# Nanobody designs against succinate dehydrogenase assembly factor 2

The target is succinate dehydrogenase assembly factor 2 from Orientia tsutsugamushi.

Target sequence: MIYRATYRGCKESDLLLSKFLSKHLEFLSDKELLDFALILDCDDKDVYEWTTNKKPSPKHLNKKLISMLKSIEQL

Starting nanobody binder, numbered sequentially: EVQLVESGGGLVQPGRSLTLSCAASGFPVIHNLMGWYRQAPGKQRELVAAIYSHHAASADSVKGRFTISRDNAKNSIYLQMNSLRPEDTALYYCAAYVFHYGRQYWGQGTQVTVSS

All structures and binding effects described here are computed predictions rather than measurements.

## Design 1

How would you rate arginine in place of the binder's His55, with valine in place of Ala57? Harmful to binding, most likely.

In the starting CDR2, His55 hydrogen-bonds to target Asp30 and touches Leu28, Ser29 and Leu33, while Ala57 rests against target Asp30 and Leu34. The variant cannot be placed reliably, so contacts offer no explanation. The start remains the working design.

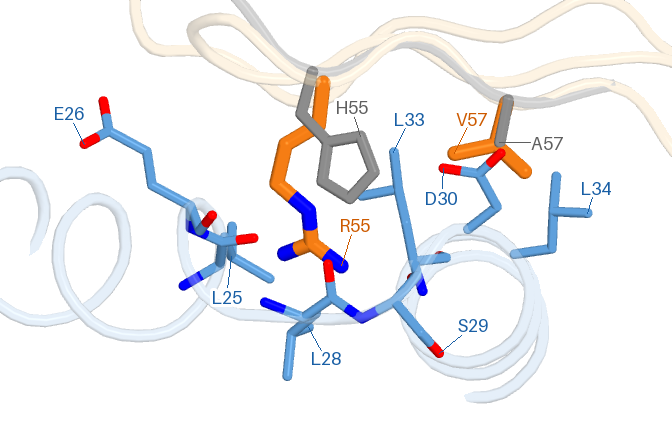
Arg55 and Val57 overlaid on the earlier pose near target Asp30 and Leu34, with old side chains gray, new ones orange and target residues blue. The close-ups each come from a single predicted structure, whose polar contacts are dashed; the description keeps to bonds found in a majority of the models.

## Design 2

Does binding get better or worse with tryptophan in place of the binder's Ala59 and lysine in place of His100? Worse, most likely.

Ala59 in CDR2 only grazes target Leu34, and His100 in CDR3 hydrogen-bonds to target Asp14. The new pose is uncertain, and neither change can be blamed alone.

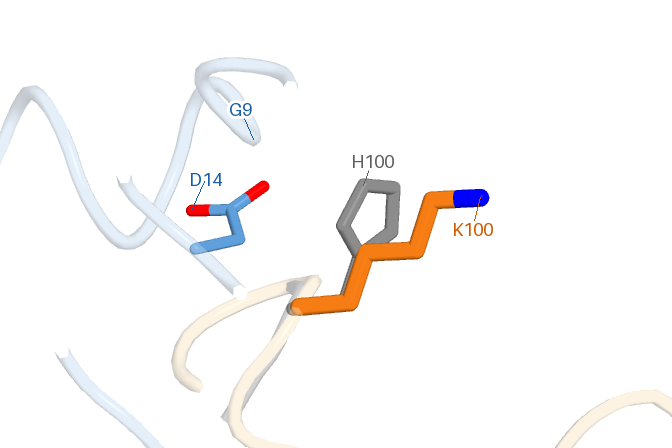
Lys100 overlaid on the earlier pose near target Gly9 and Asp14.

## Design 3

True or false: arginine in place of the binder's His55, alone, would outperform the working design. True, it is predicted to bind better.

Arg55 replaces the hydrogen bond to target Asp30 with a salt bridge, lies against target Leu25 and hydrogen-bonds to the backbones of Leu25 and Leu28. Its reach and positive charge probably suit this acidic spot, which implicates Val57 in design 1. Arg55 is carried forward.

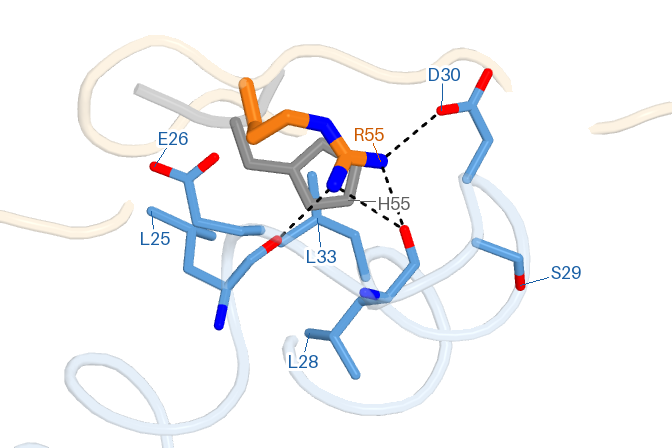
Arginine in place of His55, near target Leu25, Leu28 and Asp30.

## Design 4

Is leucine in place of the binder's Ala50, with glutamine in place of Tyr52, likely to harm binding? Yes, likely severely.

In CDR2, Ala50 skims target Leu33, Leu34 and Ala37, while Tyr52 covers target Leu21 and Leu25. No dependable pose emerges, so crowding by leucine or poorer hydrophobic packing by glutamine remains conjecture.

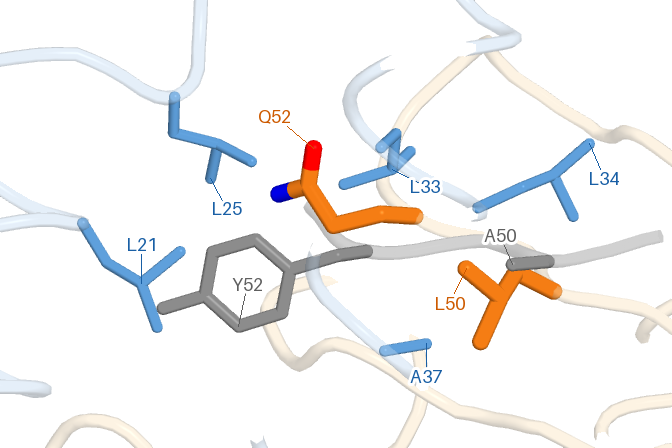
Leu50 and Gln52 near target Leu21, Leu25, Leu33 and Ala37.

## Design 5

Which binds more tightly, the working design or one with isoleucine in place of its Ser58 and histidine in place of Tyr97? Neither; the predictions look equivalent.

Tyr97 in CDR3 hydrogen-bonds to target Asp14 and Asp44 and touches Leu17 and Leu40. Histidine keeps only Leu40 but adds a hydrogen bond to its backbone, perhaps compensating. Binder position 58 brushes target Leu34 either way. Neither change is kept.

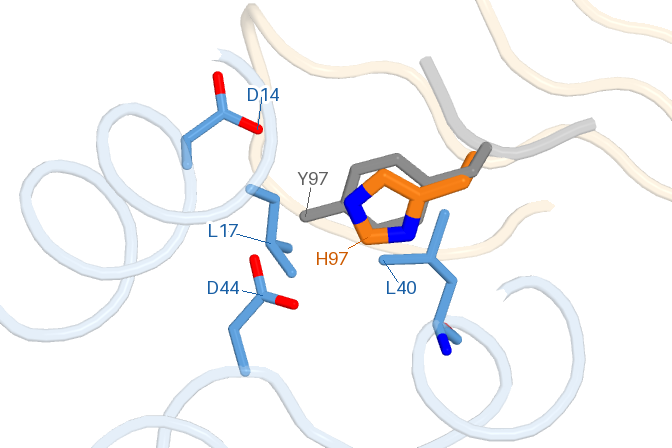
Histidine in place of Tyr97, near target Asp14, Leu40 and Asp44.

## Design 6

Is phenylalanine in place of the binder's Leu33, with glycine in place of Ala56, expected to increase affinity? Yes, a large increase is expected.

Phe33 in CDR1 retains target Phe36, Ala37 and Leu40 and also reaches the target's own Leu33, plausibly filling this hydrophobic patch better. Gly56 in CDR2, like alanine, hardly meets the target, but its contribution cannot be separated. Both changes join the working design.

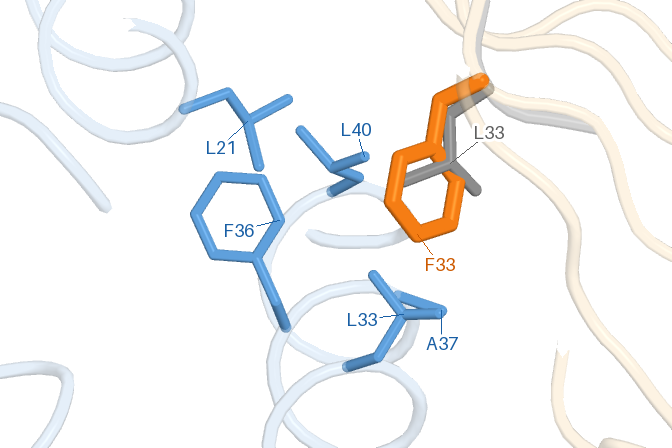
Phenylalanine in place of binder Leu33, near target Leu33, Phe36, Ala37 and Leu40.

## Design 7

How would you rate threonine in place of the binder's Arg55, with proline in place of Tyr97? Very harmful to binding, most likely.

The variant has no trustworthy pose. Threonine cannot reproduce the salt bridge to target Asp30, while proline lacks tyrosine's hydroxyl for target Asp14 and Asp44 and may distort CDR3. Either could matter.

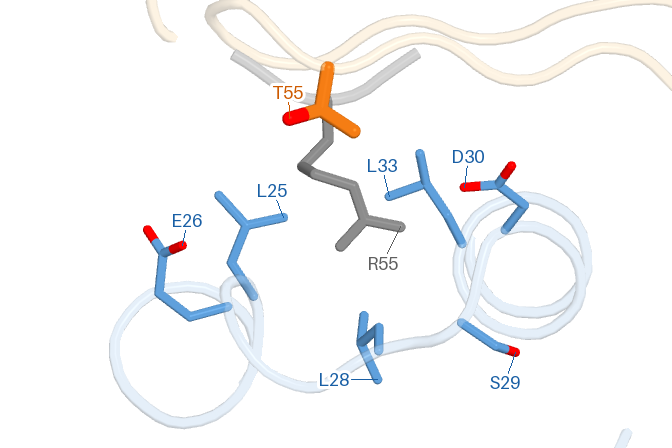
Thr55 overlaid on the earlier pose near target Leu25, Leu28 and Asp30.

## Design 8

Does binding get better or worse with leucine in place of the binder's Tyr52 and tryptophan in place of Tyr101? Much worse, most likely.

Leu52 still meets target Leu21 and Leu25, and CDR3 position 101 still just grazes target Asp14. The cost may be indirect: binder Phe99 loses target Leu17 and Ser18, and binder Leu47 loses target Ala37.

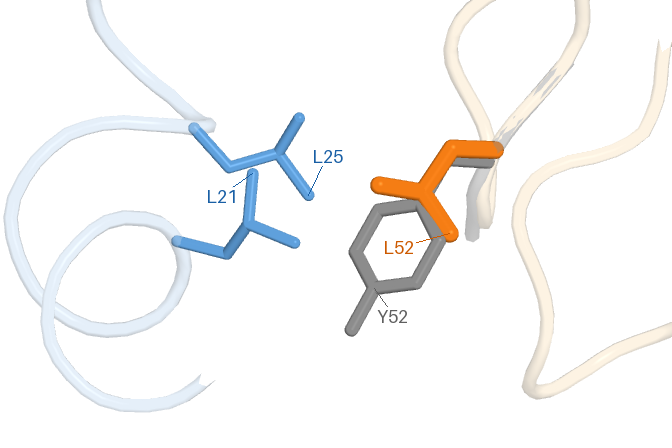
Leucine in place of Tyr52, near target Leu21 and Leu25.

## Design 9

True or false: lysine in place of the binder's Phe33 would outperform the working design. False, it is predicted to underperform.

Lysine keeps target Leu40 but gives up Leu33, Phe36 and Ala37. It forms a salt bridge with target Asp41 while binder Arg45 loses its own. New hydrogen bonds from binder Tyr37 and Tyr52 apparently cannot repay the lost hydrophobic packing.

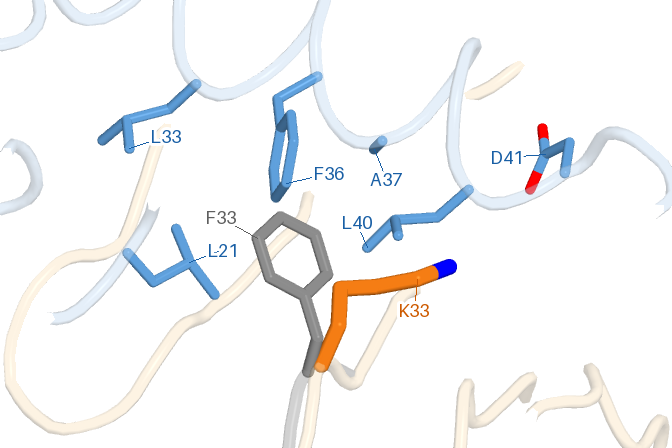
Lysine in place of Phe33, near target Phe36, Leu40 and Asp41.

## Design 10

Is isoleucine in place of the binder's Ser58, with glycine in place of His100, likely to harm binding? No, it is likely beneficial.

His100 has no stable contact in the working design, whereas Gly100 hydrogen-bonds through its backbone to target Asp14, perhaps helped by glycine's flexibility. Ile58 stays marginal beside target Leu34. Binder Phe33 and Ala57 gain target Leu21 and Leu33, respectively. Neither change is tested alone, and both are carried forward.

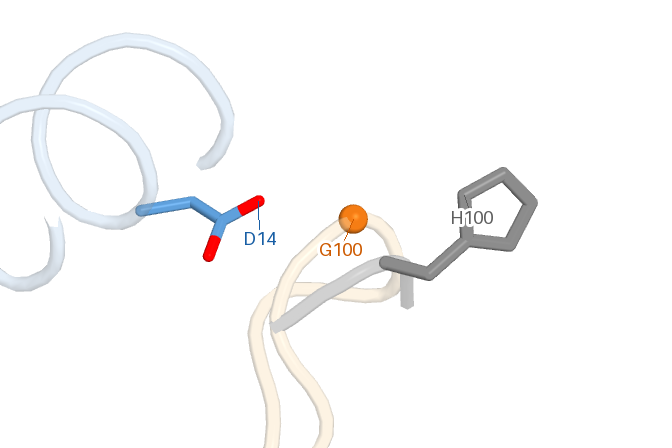
Glycine in place of His100, near target Asp14.

## Design 11

Which binds more tightly, the working design or one with tryptophan in place of its Tyr52? The working design, by a wide predicted margin.

Both rings lie against target Leu21 and Leu25, so the contacts do not explain the drop. Tryptophan's shape may simply fit less well.

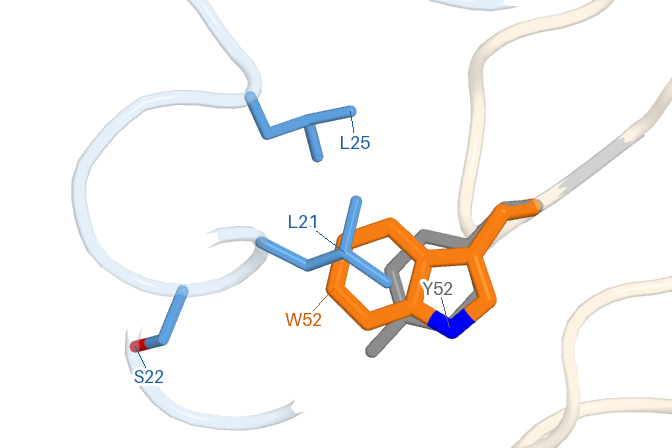
Tryptophan in place of Tyr52, near target Leu21, Ser22 and Leu25.

## Design 12

Is tryptophan in place of the binder's Ile58, with histidine in place of Gly102, expected to increase affinity? No, a decrease is expected.

Trp58 remains peripheral. Where Gly102 in CDR3 scarcely reaches the target, histidine touches target Cys10, Lys11 and Asp14, hydrogen-bonding to Asp14 and the Cys10 backbone. However, binder Leu47 loses target Ala37 and Leu38, which may outweigh those gains.

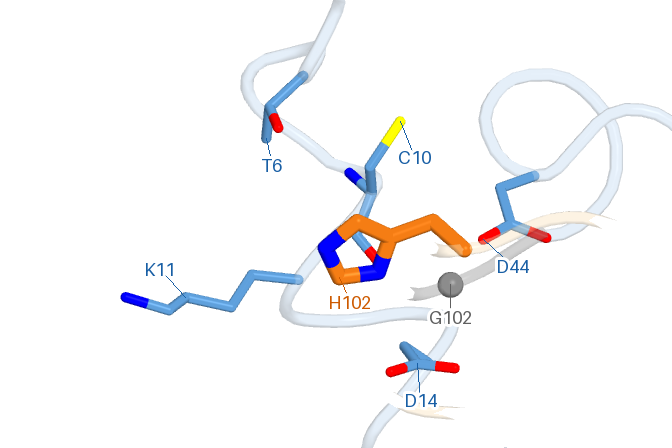
Histidine in place of Gly102, near target Cys10, Lys11 and Asp14.

## Design 13

How would you rate phenylalanine in place of the binder's Tyr52, with arginine in place of Ala57? Very harmful to binding, most likely.

Phe52 trades target Leu25 for Ser18, and Arg57 leaves target Leu34 while forming a salt bridge with Asp30. The binder shifts, and its Phe33 loses target Leu33 and Ala37. Disturbed packing may cost more than the added charge pairing supplies.

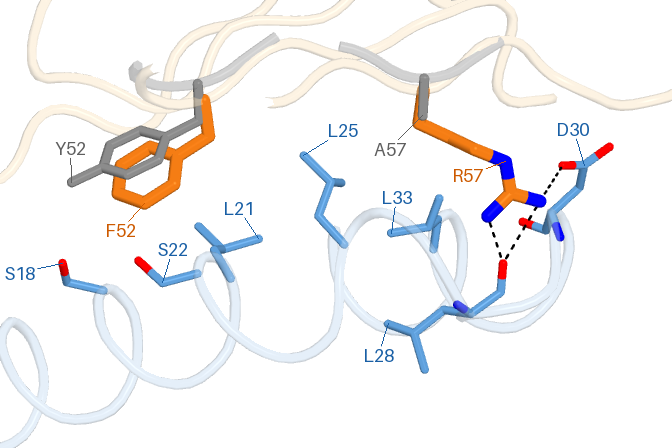
Phe52 and Arg57 near target Ser18, Leu21 and Asp30, with the old binder overlaid on the new pose.

## Design 14

Does binding get better or worse with valine in place of both the binder's Ala59 and its Tyr97? Much worse, most likely.

Val59 sits more firmly against target Leu34, but Val97 keeps only target Leu40, losing Leu17 and the hydrogen bond to Asp44. Unlike histidine in design 5, it makes no substitute bond, which may matter. Binder Gln104 also loses its hydrogen bond to target Asp41.

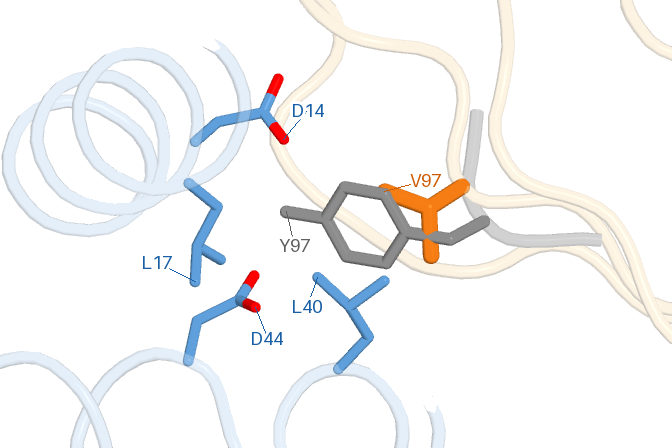
Valine in place of Tyr97, near target Leu17, Leu40 and Asp44.

## Design 15

True or false: tryptophan in place of the binder's Phe33, with arginine in place of Phe99, would outperform the working design. False, it is predicted to fall far behind.

Trp33 keeps phenylalanine's partners. Arg99 in CDR3 exchanges packing against target Leu17, Ser18 and Leu21 for a hydrogen bond to Ser18. Lost hydrophobic contact is a plausible cause, though tryptophan's bulk could contribute.

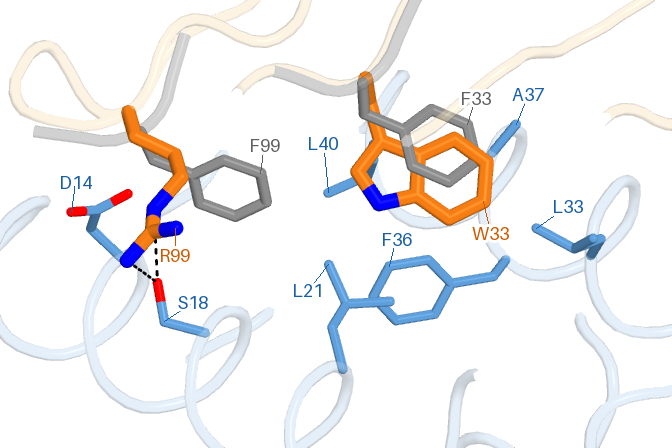
Trp33 and Arg99 near target Ser18, Leu21 and Phe36.

## Design 16

Is threonine in place of the binder's Pro28, with arginine in place of Gln104, likely to harm binding? No, it is likely neutral.

CDR1 position 28 makes no lasting contact either way. In CDR3, Arg104 turns a hydrogen bond with target Asp41 into a salt bridge, perhaps redundant because binder Arg45 already supplies one. Neither change is kept.

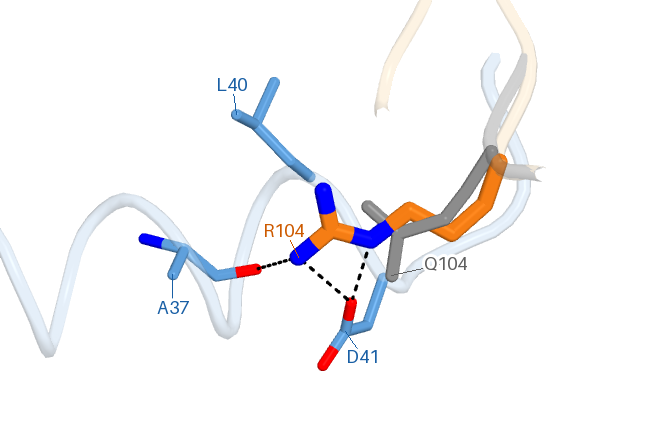
Arginine in place of Gln104, near target Ala37, Leu40 and Asp41.

## What the target wants from a binder

Design 10 is the best overall, with predicted binding far better than the start. It carries Phe33, Arg55, Gly56, Ile58 and Gly100.

Final sequence: EVQLVESGGGLVQPGRSLTLSCAASGFPVIHNFMGWYRQAPGKQRELVAAIYSHRGAIADSVKGRFTISRDNAKNSIYLQMNSLRPEDTALYYCAAYVFGYGRQYWGQGTQVTVSS

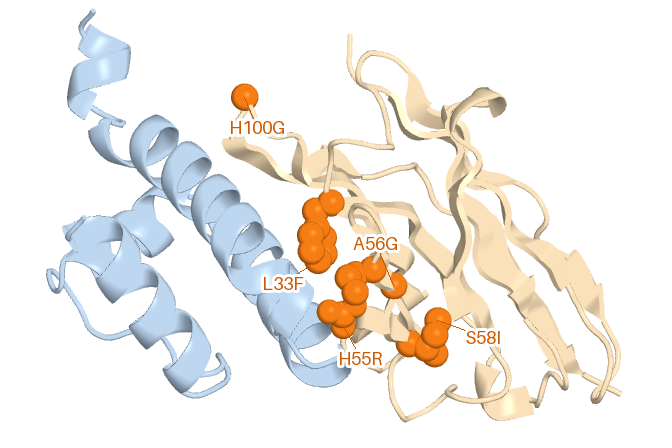
The final complex, with the target pale blue, the binder pale orange and side chains that differ from the start as orange spheres.

The predictions favor hydrophobic cover for the target's leucine-rich helical surface, from Leu17 to Leu40. The binder provides it with phenylalanine at 33 and 99, tyrosine at 52, framework leucine at 47 and a small alanine at 57.

They also favor polar partners for the surrounding target aspartates: binder Arg55 for Asp30, Arg45 and glutamine or arginine at 104 for Asp41, and the Gly100 backbone for Asp14. Binder position 97 seems to suit a hydrogen-bonding ring, such as the tyrosine that reaches target Asp44.

The predictions argue most directly against lysine at binder position 33 and tryptophan at 52. Paired changes also caution against other replacements for Tyr52, larger residues at 57, valine or proline at 97, and arginine at 99. Extra polar contacts tend not to improve predicted binding when they come at the expense of the central hydrophobic packing.